The binder, a nanobody, covered a largely helical surface of a DUF3310 domain-containing protein from Hyphomicrobiales. This surface had a hydrophobic centre, with arginines along one edge and an acidic patch and a glycine-containing loop along others. All structures and outcomes here were computed rather than measured, and real binding may differ.

Target sequence: MTHRHIDPKGWTLAKIDDVIGYGGLPAWLELRDAVRSDPNLLPKIRRIASHGTKHGEDIDAYRFWLNIADHLEGEHKAKAAPVGE

Starting nanobody: QVQLQESGGGLVQAGGSLRLSCAASGYTGSINAMGWYRQAPGKEREFVAAIFWDGETEYADSVKGRFTISRDNAKNTVYLQMNSLKPEDTAVYYCAAFGSRRTGSDYWGQGTQVTVSS

Predicted complex (target, then binder):
């Protein structure tokens, strides 16, 4: 067990939003690696990505991260529809 | 600032293979990831595969094991190798590049048609 119930790196909603919207490559890789090691971050990413796609700024990066979150969660088989075909 | 050009689409029989290419040119130093999306008539655009700029990949469940996304080492070009094609893979395939909004944000190609006949 690592640090799953506590996020020692401070992955707040605000930080995730900043990374998706403004981050360069190192920040995006850090977020991806954090999600792979702590699936409890997926709801936060999904919340930020869903909000961003509704409010119109750089919606494609937020949609990309929503797709990544859906894939990594394993519970959502996104086979031919953006919300489950 | 970034221009994307897809190529490699066409008509292929089920069970066949195609290889798509997407060349990125222009101001490419801020690319975080590139990906392939597809859109069948009457459907929304859906995720197919992505490659982060460190080389790691992610795939939609419907294409895992059949499709491989890859990147040329020295170029801003990504490929989608599509094997064991099925009629349900028929779509316009779009390449996309994703960066931060501070650097001019996200770009899409014009699309290349893939048609898989049964």
């Amino acid at each position: 067990m690592t640090h799953r119930h506590i996020d020692p790196k401070g992955w707040t909603l605000a930080k995730i939003d900043d990374v998706i919207g403004y981050g360069g490559l190192p920040a995006w890789l850090e977020l991806r690696d954090a999600v792979r090691s702590d699936p409890n971050l997926l709801p936060k990413i999904r919340r930020i990505a869903s909000h961003g796609t509704k409010h119109g700024e750089d919606i494609d990066a937020y949609r990309f991260w929503l797709n990544i979150a859906d894939h990594l969660e394993g519970e959502h088989k996104a086979k031919a529809a953006p919300v489950g075909e | 600032q970034v221009q994307l050009q897809e190529s490699g689409g066409g008509l292929v029989q089920a069970g066949g293979s195609l290889r798509l290419s997407c060349a990125a040119s222009g101001y490419t130093g801020s690319i975080n990831a590139m990906g392939w999306y597809r859109q069948a008539p009457g459907k929304e655009r859906e995720f197919v595969a992505a490659i982060f700029w460190d080389g790691e990949t992610e795939y939609a469940d419907s294409v895992k094991g059949r499709f491989t996304i890859s990147r040329d080492n020295a170029k801003n070009t990504v490929y989608l190798q599509m094997n064991s094609l099925k009629p349900e893979d028929t779509a316009v395939y779009y390449c996309a590049a994703f960066g931060s909004r501070r650097t001019g944000s996200d770009y899409w190609g014009q699309g290349t048609q893939v048609t898989v006949s049964s």

Residues are numbered sequentially along each chain, without an antibody scheme. Initially, CDR1 lay against target G23, G24, L25 and W28, and CDR2 spanned target L29, R32, R36, F64, I68 and H71. CDR3 reached from target Y22 to the acidic E57, D58 and D60.

In round 1, introducing D54E into the starting nanobody greatly weakened predicted binding. D54, in CDR2, had rested against target L29 and formed a salt bridge with target R32. The variant could not be placed reliably, so its contacts were unknown. Glutamate keeps the charge, which suggested that its extra length was the difficulty.

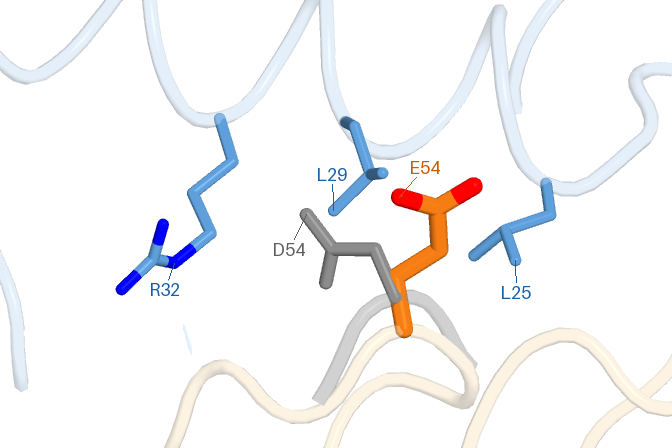
D54E beside target L25, L29 and R32, with the old side chain in gray, the new one in orange and target residues in blue. The close-ups each come from a single predicted structure, whose polar contacts are dashed; the discussion ignores those that don't recur across predictions.

Round 2 compared E58I with the starting nanobody, and the predicted advantage went to the variant. This CDR2 position gave up a salt bridge to target R36 and a hydrogen bond to target H71, but still lay against target I68 and H71. A nonpolar side chain probably suited that patch better than a carboxylate, which is costly to shield from water. E58I was carried forward.

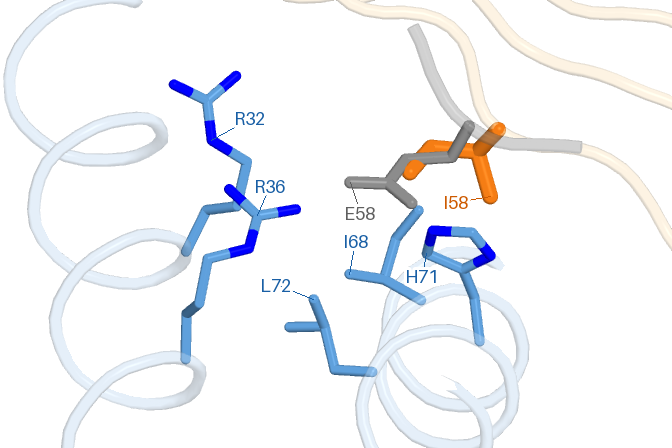
E58I with target R36, I68 and H71.

In round 3, R102T made computed binding no different from that of the best design so far, and it was not kept. The CDR3 arginine had leaned on target Y22, which threonine only grazed, so that contact appeared to contribute little.

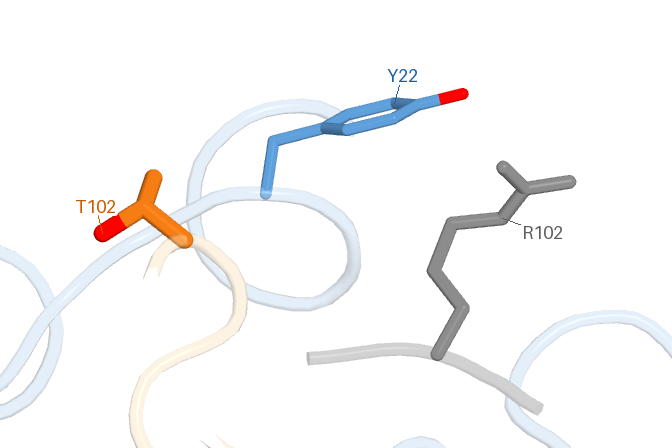
R102T near target Y22, with the previous binder superimposed on the new pose.

Carrying F52D/S100L in round 4, the binder was expected to attach far less firmly. F52 in CDR2 had nestled among target L29, R32, F64 and I68, whereas S100 in CDR3 only skimmed target G21 to G23. No dependable arrangement of the complex emerged. Placing a charge in the hydrophobic centre was a plausible cause, although neither mutation was tested alone.

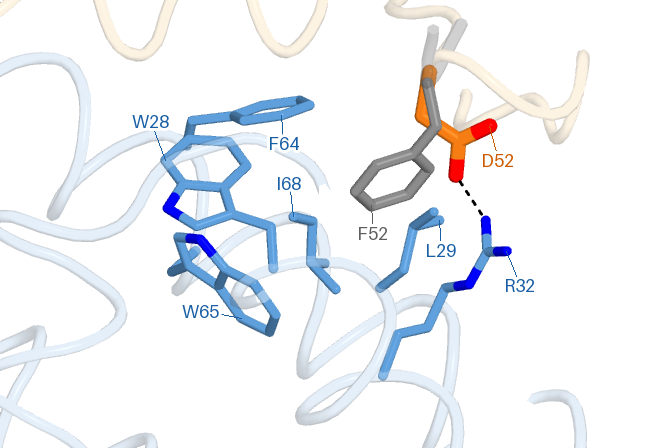
F52D among target L29, R32, F64 and I68.

With F52Y in round 5, the modelled association seemed to deteriorate. Tyrosine retained the contacts with target L29, R32 and I68 but lost the one with F64. Its hydroxyl may have been hard to accommodate in these mostly nonpolar surroundings.

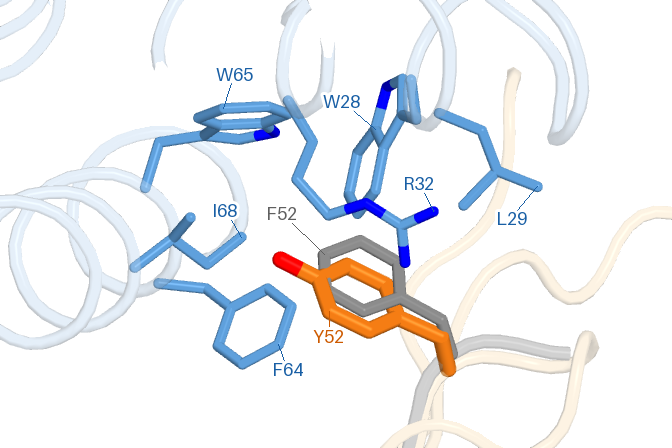
F52Y with target L29, R32, F64 and I68.

When W53S/F98Y was introduced in round 6, predicted binding was greatly weakened. Serine in CDR2 still touched target L25, while tyrosine in CDR3 kept target W28, D60 and F64 and added A61. These contacts did not explain the decline. Either the loss of a large ring or the burial of a hydroxyl could have contributed.

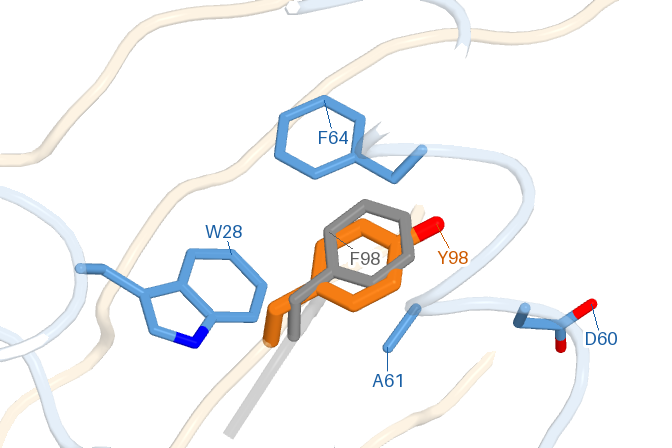
F98Y with target W28, D60, A61 and F64.

Round 7 set F98L/S105T against the best design so far, and the prediction favored the existing design. Leucine met the same target residues as phenylalanine, namely W28, D60 and F64. Further along CDR3, threonine lost the serine's faint contact with target D58. This round alone could not separate the two effects.

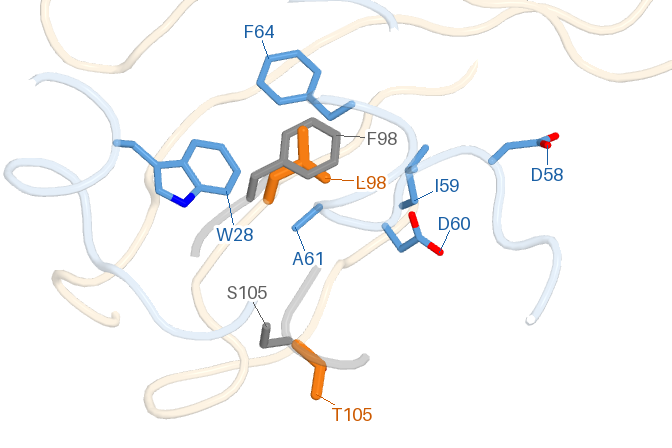
F98L/S105T with target W28, D58, D60 and F64.

In round 8, N32G made predicted binding much weaker. The CDR1 asparagine had hydrogen-bonded to the backbone of target G23 and L25 and lain against G24 and W28. Glycine scarcely reached target L25, and binder F52 lost contact with target L29. Removing the side chain probably released an anchor and may also have loosened CDR1.

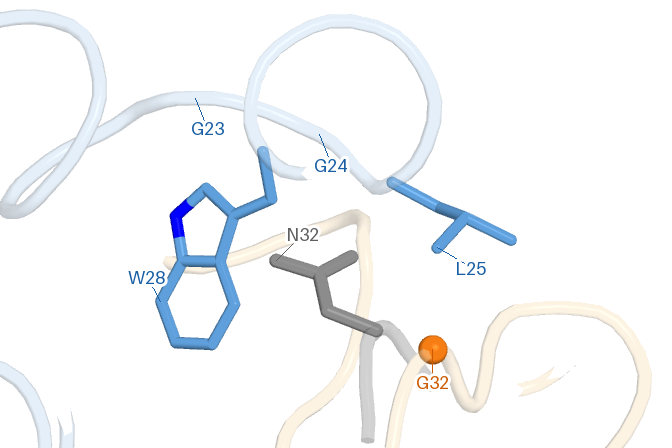
N32G beside target G23, G24, L25 and W28.

Carrying F98L alone in round 9, the binder was expected to attach less firmly. Leucine again contacted target W28, D60 and F64, so any difference presumably lay in how well it filled the space. S105T was thus not needed for a decline like that of round 7.

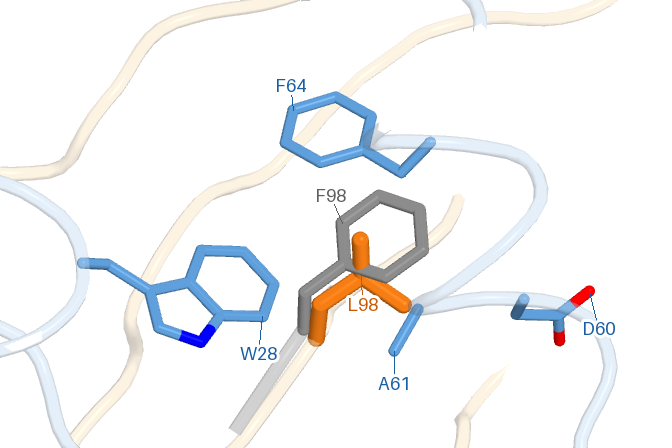
F98L with target W28, D60, A61 and F64.

With D106S in round 10, the modelled association seemed to improve. The CDR3 aspartate had hydrogen-bonded to the backbone of target A61, but sat close to the similarly charged target D60. Serine formed hydrogen bonds with target D58 instead. Relief of charge repulsion was a likely reason for the gain, and D106S joined E58I in the best design so far.

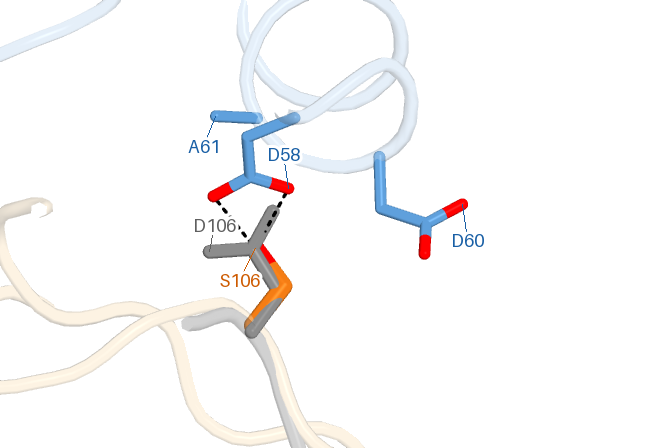
D106S beside target D58, D60 and A61.

When A50T/S106R was introduced in round 11, computed binding was weakened. Arginine formed salt bridges with target D58 and D60, and the framework threonine touched target F64 as alanine had. However, binder Y37 lost its hydrogen bond and packing with target N67. Either larger side chain may have shifted the binder enough to outweigh the new charge pairs.

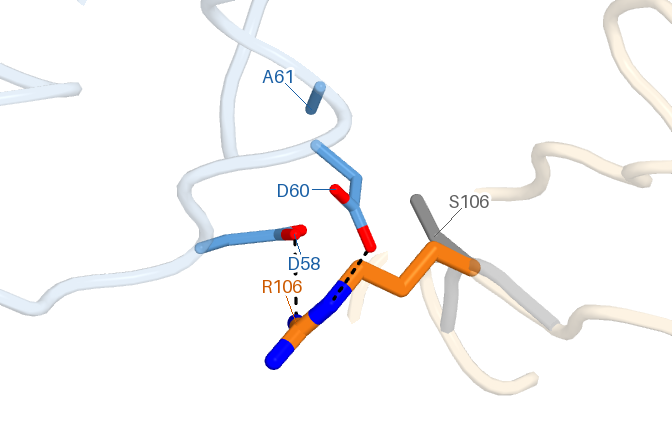
S106R beside target D58, D60 and A61.

Round 12 compared N32Y/E56D with the best design so far, and the variant held the predicted advantage. Tyrosine kept the hydrogen bond to the backbone of target G23 and lay across G24, L25 and W28. In CDR2, the shorter aspartate preserved salt bridges with target R32 and R36 while no longer approaching the acidic target E75. Broader packing, reduced repulsion or both may have helped, and the two mutations were carried forward together.

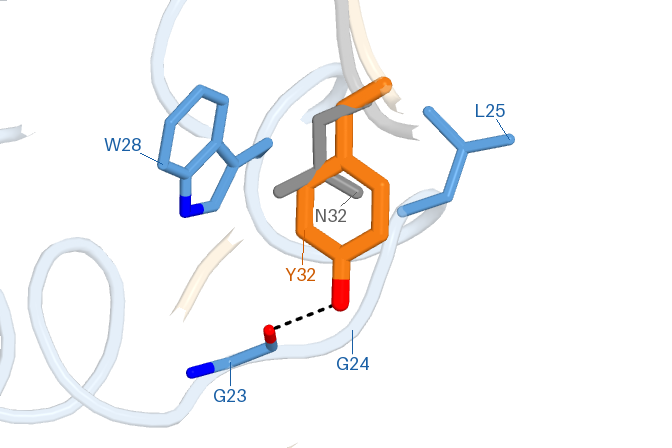
N32Y with target G23, G24, L25 and W28.

In round 13, Y32E/D56W made predicted binding much weaker. Glutamate lost contact with target W28 and bonded to the backbone of L25 instead of G23. Tryptophan lay against target L29, R32 and L72 but could not replace the salt bridges, and binder F52 lost its contacts with L29 and R32. The bulky ring may have displaced F52, although either mutation could have been responsible.

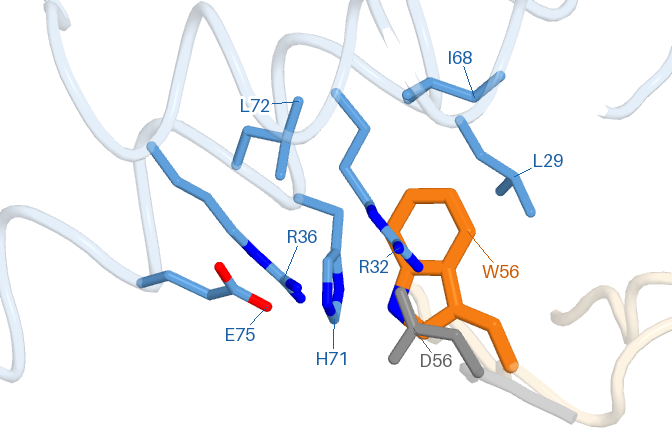
D56W with target L29, R32, R36 and L72.

Carrying F52L in round 14, the binder was expected to attach less firmly. Phenylalanine had bridged target L29, R32, F64 and I68, whereas leucine reached only L29. Hydrophobic character alone appeared insufficient without the span of the ring.

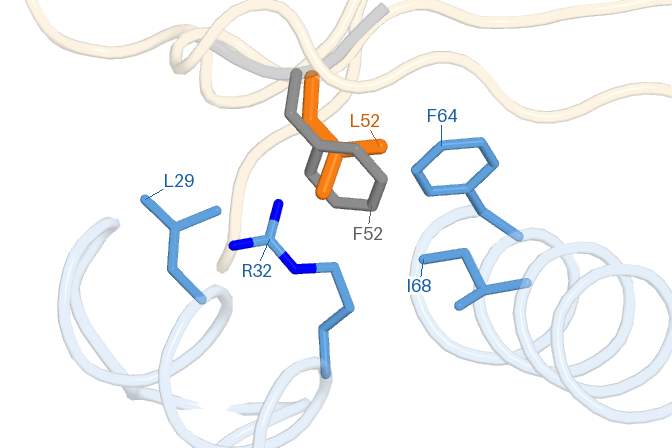
F52L among target L29, R32, F64 and I68.

With Y59R in round 15, the modelled association seemed to hold, and the mutation was not adopted. This CDR2 position hydrogen-bonded to target H71 through its own backbone both before and after, which probably explained its tolerance of a very different side chain.

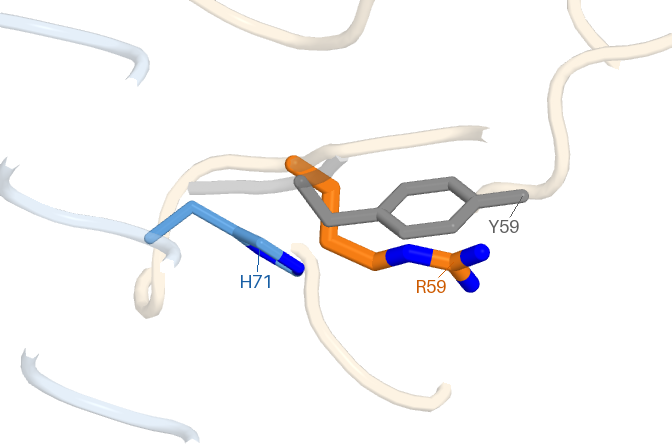
Y59R beside target H71.

When F98L was introduced into the best design so far in round 16, predicted binding was essentially unchanged. Leucine kept target F64 but lost W28 and D60, while binder S105 and S106 gained hydrogen bonds to target D58 and D60, respectively. These may have offset the lost packing, and the contrast with round 9 suggested that the mutation's cost depended on the surrounding sequence. F98 was retained.

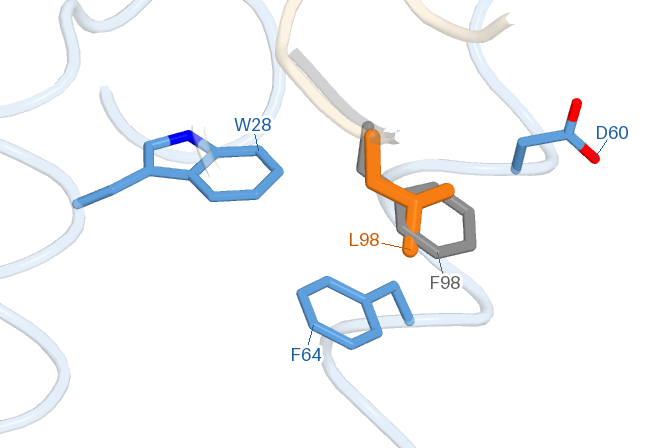
F98L with target W28, D60 and F64.

Round 17 set I58L against the best design so far, and the prediction was a tie. Both isomers lay against target F64, I68 and H71, suggesting that nonpolar bulk mattered more than branching. I58 was retained.

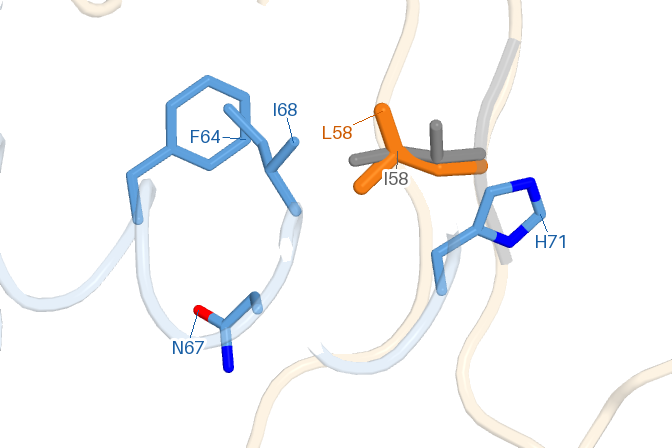
I58L with target F64, N67, I68 and H71.

The best design overall was that of round 12, which carried N32Y/E56D/E58I/D106S. It was predicted to bind far better than the starting nanobody, and its interface was modelled with confidence.

Final nanobody: QVQLQESGGGLVQAGGSLRLSCAASGYTGSIYAMGWYRQAPGKEREFVAAIFWDGDTIYADSVKGRFTISRDNAKNTVYLQMNSLKPEDTAVYYCAAFGSRRTGSSYWGQGTQVTVSS

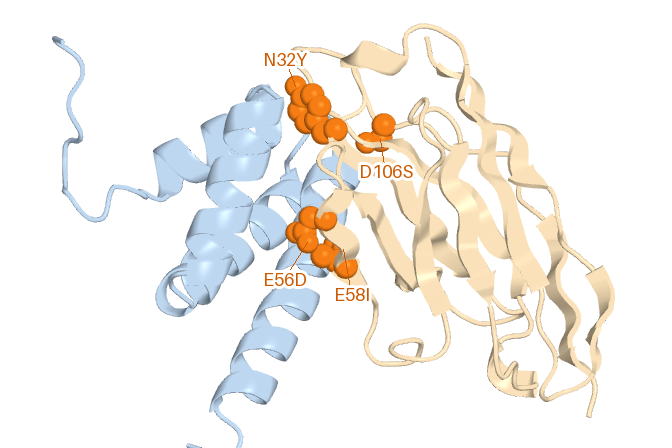
The final complex, with the target in pale blue, the binder in pale orange and the side chains that differ from the start as orange spheres.

Overall, the predictions favored a binder that covered the target's hydrophobic centre (W28, L29, F64 and I68) with nonpolar side chains. Binder position 52 did best with phenylalanine, and position 58 accepted isoleucine or leucine. Phenylalanine was the dependable choice at position 98, where leucine matched it in only one background. Position 32 called for a side chain able both to hydrogen-bond to the target backbone at G23 and to rest on W28, as asparagine and tyrosine did.

At the edges, the favored design placed short acidic side chains at binder positions 54 and 56, facing target R32 and R36, and a small neutral one at 106, beside target D58 and D60. Binder positions 59 and 102 each tolerated the one substitution tried. The predictions argued against glycine at 32, tyrosine or leucine at 52, a longer acid at 54 and a negative charge at 106. Aspartate at 52, tryptophan at 56, tyrosine at 98 and arginine at 106 also warranted caution, although each was tested only alongside another mutation.